The target is the Zn-dependent peptidase ImmA (M78 family) of Propionibacteriales, or possibly one domain of it: MAVAHPWRALRSLPGVRVEWSKDDALLQGADAWWYPDQDVILMDARAKQVVKRCALAHELAHRERRDVPCSGRAERRQELAADRWAARWLIGIEPLAEVLRWTSCEVEAATELWVTLHLLRVRLQHLDPAERRYLSRRLSTVP

The starting binder is a nanobody of 112 residues, numbered sequentially along its chain: EVQLVESGGGLVQAGGSLRLSCVASGITISGGFLAWYRQPPGNERDWVATIIGSFKTYADSVKGRFTVSRDNAKNTLYLQMNSLEPEDTATYYCWDELSQIWGQGTLVTVSS

In silico complex, binder last:
Amino acid sequence: MAVAHPWRALRSLPGVRVEWSKDDALLQGADAWWYPDQDVILMDARAKQVVKRCALAHELAHRERRDVPCSGRAERRQELAADRWAARWLIGIEPLAEVLRWTSCEVEAATELWVTLHLLRVRLQHLDPAERRYLSRRLSTVP
Amino acid sequence: EVQLVESGGGLVQAGGSLRLSCVASGITISGGFLAWYRQPPGNERDWVATIIGSFKTYADSVKGRFTVSRDNAKNTLYLQMNSLEPEDTATYYCWDELSQIWGQGTLVTVSS
């Protein structure tokens, strides 16, 4: 997965439409919703650009995973899985290591990576063993 | 063998401060990938803070009040906890990401 451009990826997906809204009743407190029956992604038109970017990636993750509507524990698992998918897509291990080498501040790191703080934390909490060893090695020279 | 030993827990009044220590043996923590977790009574273990090299990240519930740090000469990880609230009551655990080892925990009780 070499592409970290959700909007570019969207243009390559036949049948997916994005609808923009400022309507709180439709958005129900979320930044975005994927509606599988119509293959439509509803987006909060008022969100900051980084939030729109991350929300689009999250909804595209649901679509790629073929998630179905659910509630409770199953919904929480689906949401975490979509976040993990989006975070891995948007944040490569080398850009991550490079940013963490130069900043001790998570807000600055998230800004540089052009992701929300939430997705940065998800990325860091779900590294595979090789990635954990790599980061530890890359960052050990910055006391 | 890798061991992590936490200390510094206790009873404290709301608004107070504590510093937890996690002494490591069998590993070198300089440049390490370490974390603090906590388990409130009757609840699941929650992430509190992570340190990787100089990089630090915190759960929203503790940001601005807690500080993670490391003393490489003493091979010790610290958690400075300020402005403690009753909701901070939990057993606090040190975690090493590379070895996947937990400490035994230290109990923090915050009274109102």

The site is mostly helical. It offers hydrophobic side chains, including L100, L124, L135 and L139, among charged and polar ones such as E106, R121, R132, R133 and S136. Loops contribute T103 to C105 and L127. In the starting complex, the binder's F33 in CDR1 lies against the target's L127 and R132, F55 in CDR2 lies among L100, S104, C105, E106 and L124, and E97 in CDR3 forms a salt bridge with R132.

All structures and binding effects here are computed, not measured. Each variant is made from, and compared with, the best design so far, called the template. Mutations always refer to the binder.

Introducing F33Y raises the predicted affinity. Tyrosine keeps the ring against the target's L127 and R132 and adds a hydrogen bond to R132, while its backbone bonds to S136. The whole pose also shifts: CDR2 gains contacts with the target's T103, S104 and L124, but gives up a backbone hydrogen bond to S104 and a contact with L139. The benefit may therefore come from the new seating as well as the hydroxyl. This variant becomes the template.

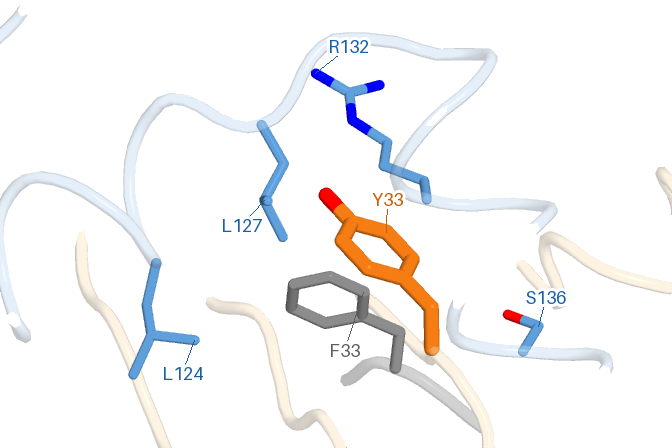
F33Y beside the target's L124, L127, R132 and S136, with the old side chain gray, the new one orange and target residues blue. Each close-up shows one of several predicted models, with close polar atoms joined by dashes; the description keeps to bonds found in a majority of the models.

Y33G greatly decreases the predicted affinity, and the binder can no longer be placed reliably. Glycine removes the ring that rested on the target's L127 and R132 and makes the backbone more flexible, both plausible costs. The template keeps Y33.

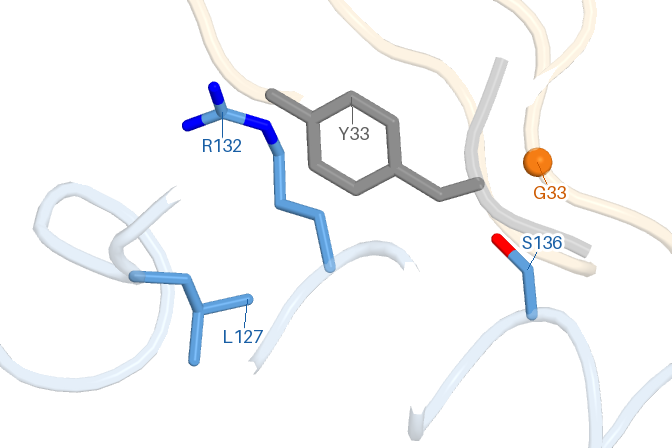
Y33G with the target's L127, R132 and S136.

Modelling suggests that G31L/G32W/Y58F/E97A leaves affinity far lower than before, with no dependable pose. The two CDR1 glycines sat close to the target's helix around L139, where large side chains may not fit. E97A also shortens a CDR3 side chain that lay against the target's R132 and R133, while Y58 in CDR2 had bonded to Q125 through its backbone. The loss cannot be assigned to one mutation, and none is kept.

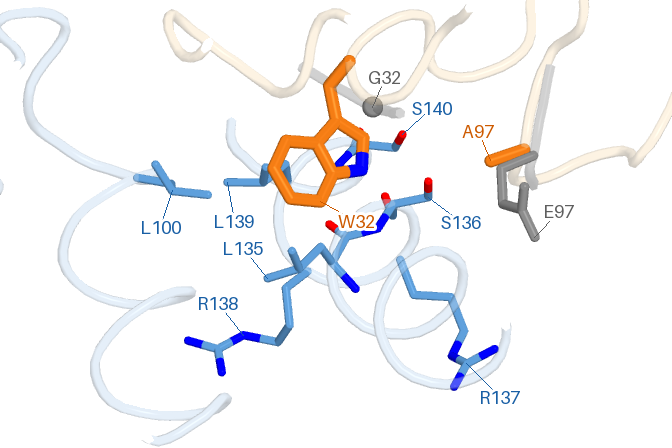
G32W and E97A laid onto the template's pose, with the target's L100 and L135 to S140.

Under G53A, predicted affinity goes up. This CDR2 glycine only grazed the target's L139, and alanine lightly touches L100 as well. These contacts are slim support for the gain, but a methyl group suits a space between leucines and may also steady the loop. A53 joins the template.

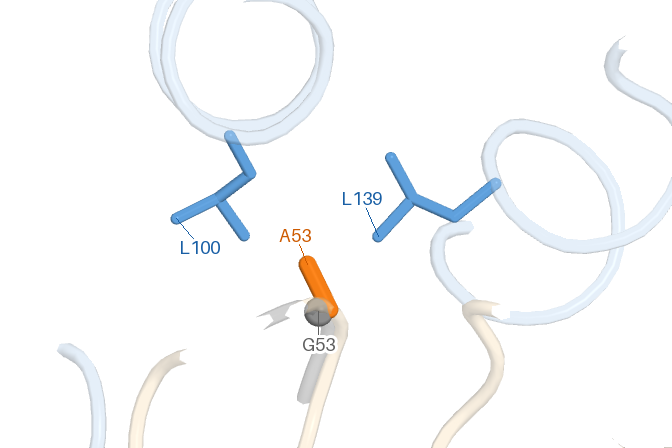
G53A with the target's L100 and L139.

Computed binding after Y33E/Y58H/L98M/Q100M moves sharply downward, and no trustworthy pose remains. Glutamate might seem a natural partner for the target's R132, but it replaces a ring that also covered L127. In CDR3, methionine replaces a leucine that rested on the target's S136 and R137. The binder's Y58 and Q100 were only marginal contacts, which makes the other two changes the likelier causes, though neither is isolated. The template stands.

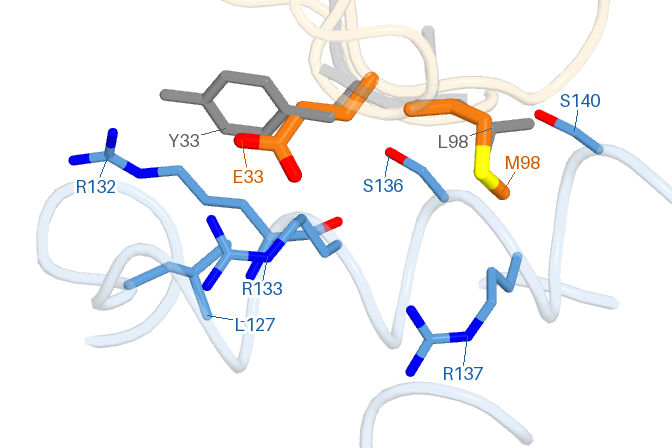
Y33E and L98M laid onto the template's pose, with the target's L127, R132, R133, S136, R137 and S140.

Introducing S54A keeps the predicted affinity about the same. Serine and alanine both sit against the target's loop residue S104, so this CDR2 contact appears not to need a hydroxyl. The template retains serine.

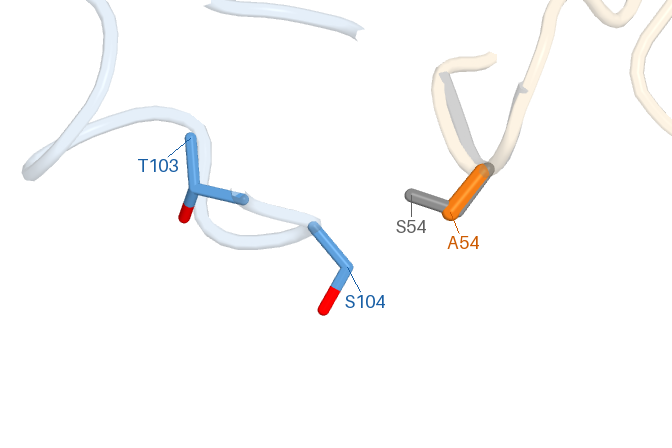
S54A with the target's T103 and S104.

Y58F leaves the predicted affinity essentially unchanged. With either ring, the residue only brushes the target's Q125, and its hydroxyl seems to contribute little at this edge of the interface. The mutation is not carried forward.

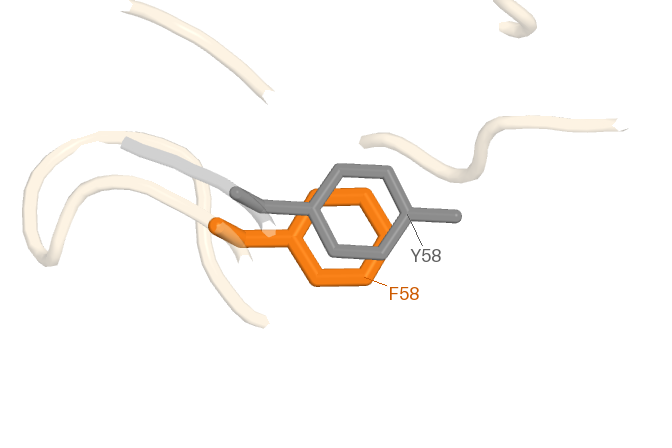
Y58F, with no target residue near enough to be drawn.

The model suggests that Y33A leaves affinity lower than before. The backbone hydrogen bond to the target's S136 survives, but the side-chain contacts with L127 and R132 disappear. Elsewhere, the binder's E97 loses its contact and salt bridge with R133, and F55 loses A109, although Y58 regains a backbone bond to Q125. The ring thus appears to help seat the other loops. Alanine costs less than glycine did, perhaps because it better preserves the backbone shape. Y33 stays.

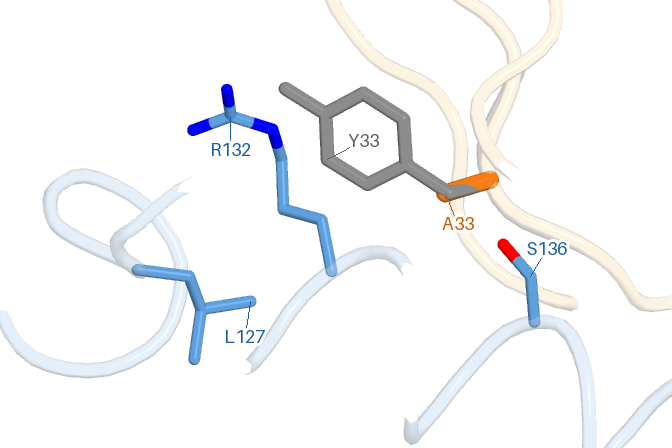
Y33A with the target's L127, R132 and S136.

Under E97L, predicted affinity falls steeply and the pose becomes uncertain. In the template, this glutamate lies against the target's R132 and R133 and forms a salt bridge with R133. Leucine offers similar bulk without the negative charge, which probably makes it a poor neighbor for two arginines. E97 is retained.

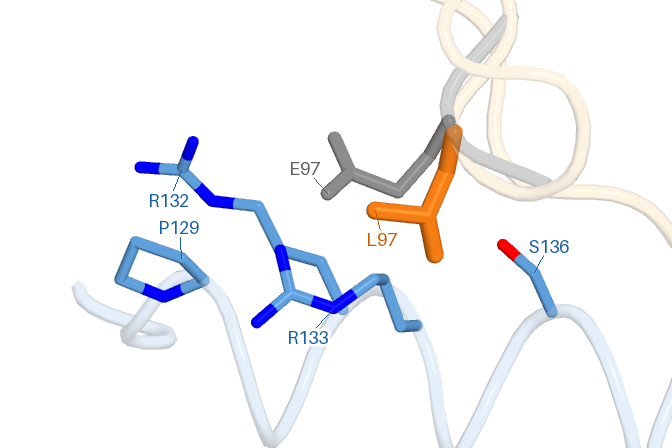
E97L laid onto the template's pose, with the target's P129, R132, R133 and S136.

Computed binding after I29L/S30G/G31N/S54A moves upward. Position 29 makes no lasting contact before or after, position 30 loses a backbone hydrogen bond to the target's S140, and N31 only skims L139. A54 rests on the target's S104 as serine did, and the neighboring A53 now sits more firmly against L139. Since S54A alone was neutral, the gain may come from a reshaped CDR1, but the contacts at the mutated positions do not explain it. All four mutations enter the template.

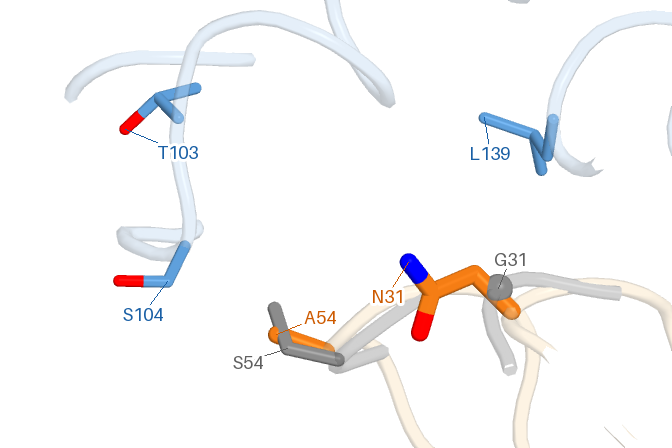
S54A and G31N with the target's T103, S104 and L139.

Introducing F55R drastically lowers the predicted affinity, leaving no well-defined complex. The phenylalanine is the binder's most broadly engaged residue, nestled among the target's L100, T103, S104, C105, E106, A109 and L124. Arginine could in principle pair with E106, but it puts a flexible, charged chain where a flat ring met largely nonpolar surfaces. That mismatch probably accounts for the loss, and F55 remains.

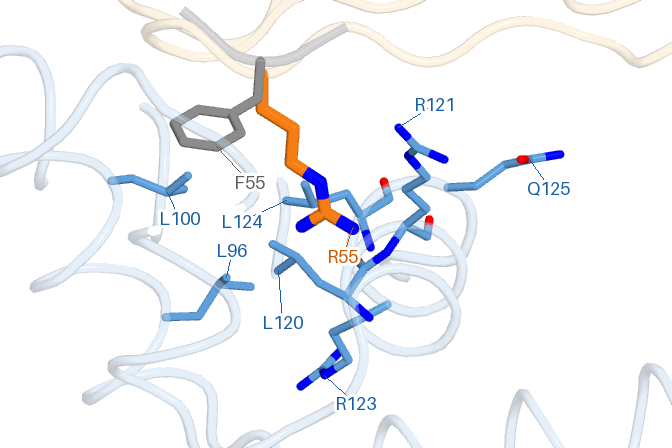
F55R laid onto the template's pose, with target residues including L96, L100, L120, R121 and L124.

Y33K strongly decreases the predicted affinity, and the binder finds no settled position. Lysine lacks the flat face that tyrosine presents to the target's L127 and R132, and it would bring a positive charge close to that arginine. The template is unchanged.

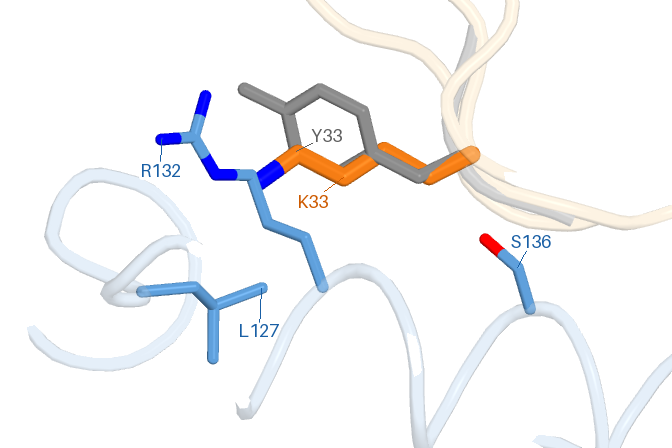
Y33K laid onto the template's pose, with the target's L127, R132 and S136.

Modelling suggests that Y33L/F55L/T57I/L98F leaves affinity much lower than before, without a reliable pose. The rings at 33 and 55 both become leucines. T57 in CDR2, which lay against the target's L124 and Q125, loses its hydroxyl, and a ring replaces L98 beside the target's S136 and R137. Every new side chain is hydrophobic, which suggests that shape matters along with nonpolar character, though the individual effects are unknown. The set is discarded.

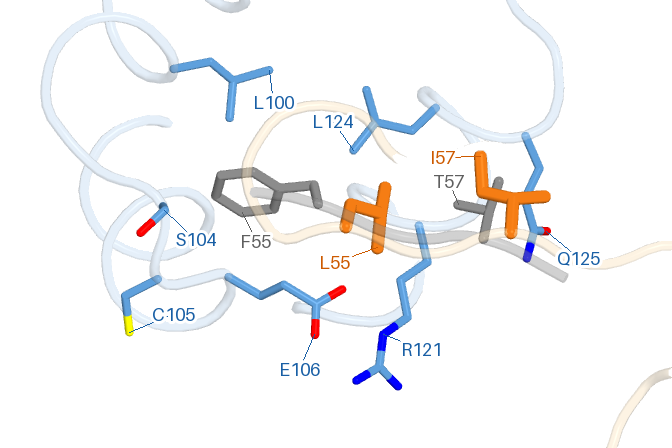
F55L and T57I with the target's L100, S104, C105, E106, R121, L124 and Q125.

Under A54S, predicted affinity holds about steady. The restored serine keeps the contact with the target's S104 and adds a hydrogen bond to its backbone. A bond of this kind may merely replace one to water, for little net gain. The result also supports the view that the earlier four-mutation gain came from CDR1. The template keeps A54.

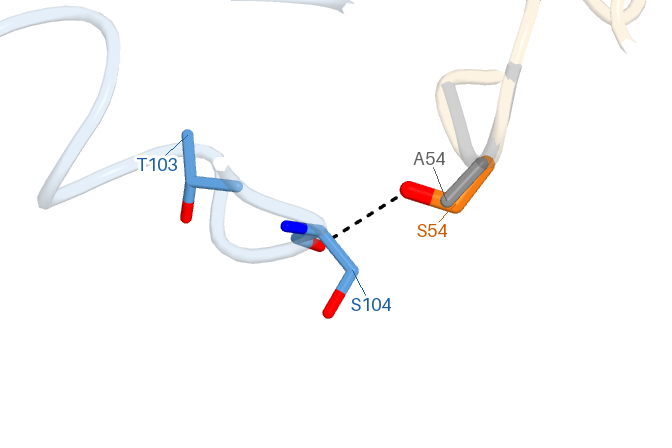
A54S with the target's T103 and S104.

Computed binding after Y33N moves far downward, and the placement of the binder is again doubtful. Asparagine can form hydrogen bonds, but it is short and polar and is unlikely to cover the target's L127 and R132 as a ring does. Hydrogen-bonding ability alone appears insufficient here, and tyrosine is kept.

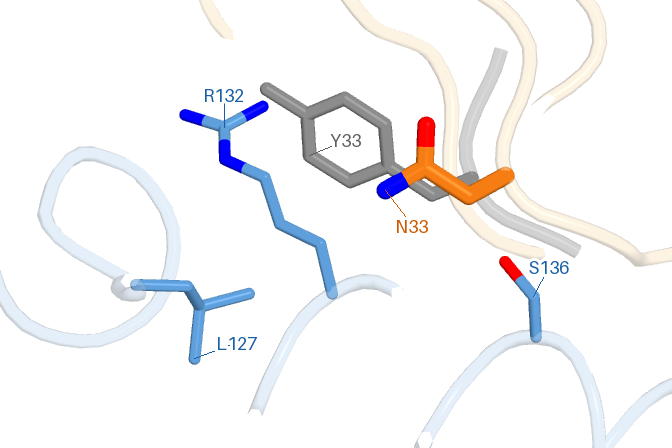
Y33N with the target's L127, R132 and S136.

Introducing Y33W/I52F/A54K/L98F severely lowers the predicted affinity, and no convincing pose emerges. Each mutation enlarges a side chain already in contact with the target. In CDR2, I52 fitted against the target's L100, L135 and L139, and A54 against S104, while Y33 and L98 flanked its helix around S136. Crowding is a reasonable inference, but this variant cannot show whether tryptophan alone would be tolerated at 33. None of the mutations is adopted.

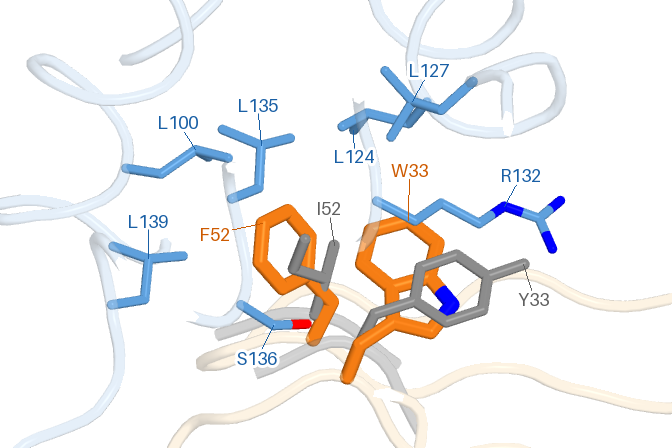
I52F and Y33W with the target's L100, L124, L127, R132, L135, S136 and L139.

The best design carries I29L/S30G/G31N/F33Y/G53A/S54A. It is predicted to bind far better than the starting nanobody, and its interface is modelled with moderate confidence.

Its sequence is: EVQLVESGGGLVQAGGSLRLSCVASGITLGNGYLAWYRQPPGNERDWVATIIAAFKTYADSVKGRFTVSRDNAKNTLYLQMNSLEPEDTATYYCWDELSQIWGQGTLVTVSS

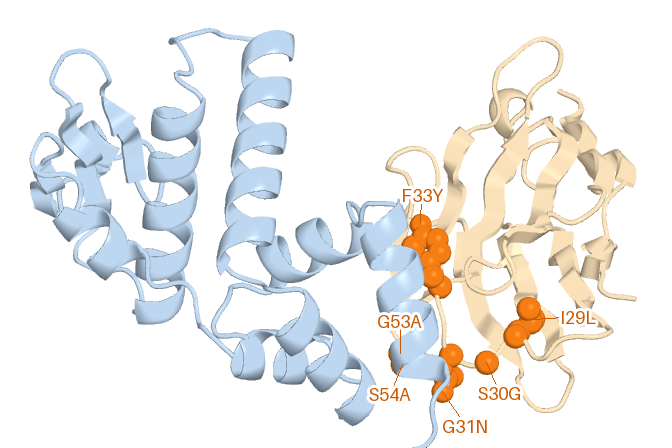
The final complex, with the target pale blue, the binder pale orange and side chains that differ from the start shown as orange spheres.

For this target, the predictions favor an interface carried by the binder's positions 33, 55 and 97. Position 33 wants an aromatic ring against the target's L127 and R132, with tyrosine preferred to phenylalanine, while glycine, alanine, lysine and asparagine all do worse. Position 55 favors phenylalanine over arginine in the pocket bounded by the target's L100, L124 and T103 to E106. Position 97 favors glutamate over leucine beside the target's R132 and R133, although the final model shows close contact there without a salt bridge.

Around these, alanine is preferred to glycine at 53, next to the target's L139, and L29, G30 and N31 are favored as a group. The binder's I52, T57 and L98 supply further contacts, as does framework W47 against the target's Q125, but none was tested alone. Position 54 accepts serine or alanine, and 58 tyrosine or phenylalanine. The predictions argue against removing the ring at 33, placing a positive charge at 33 or 55, making 97 hydrophobic, or enlarging several contact residues at once.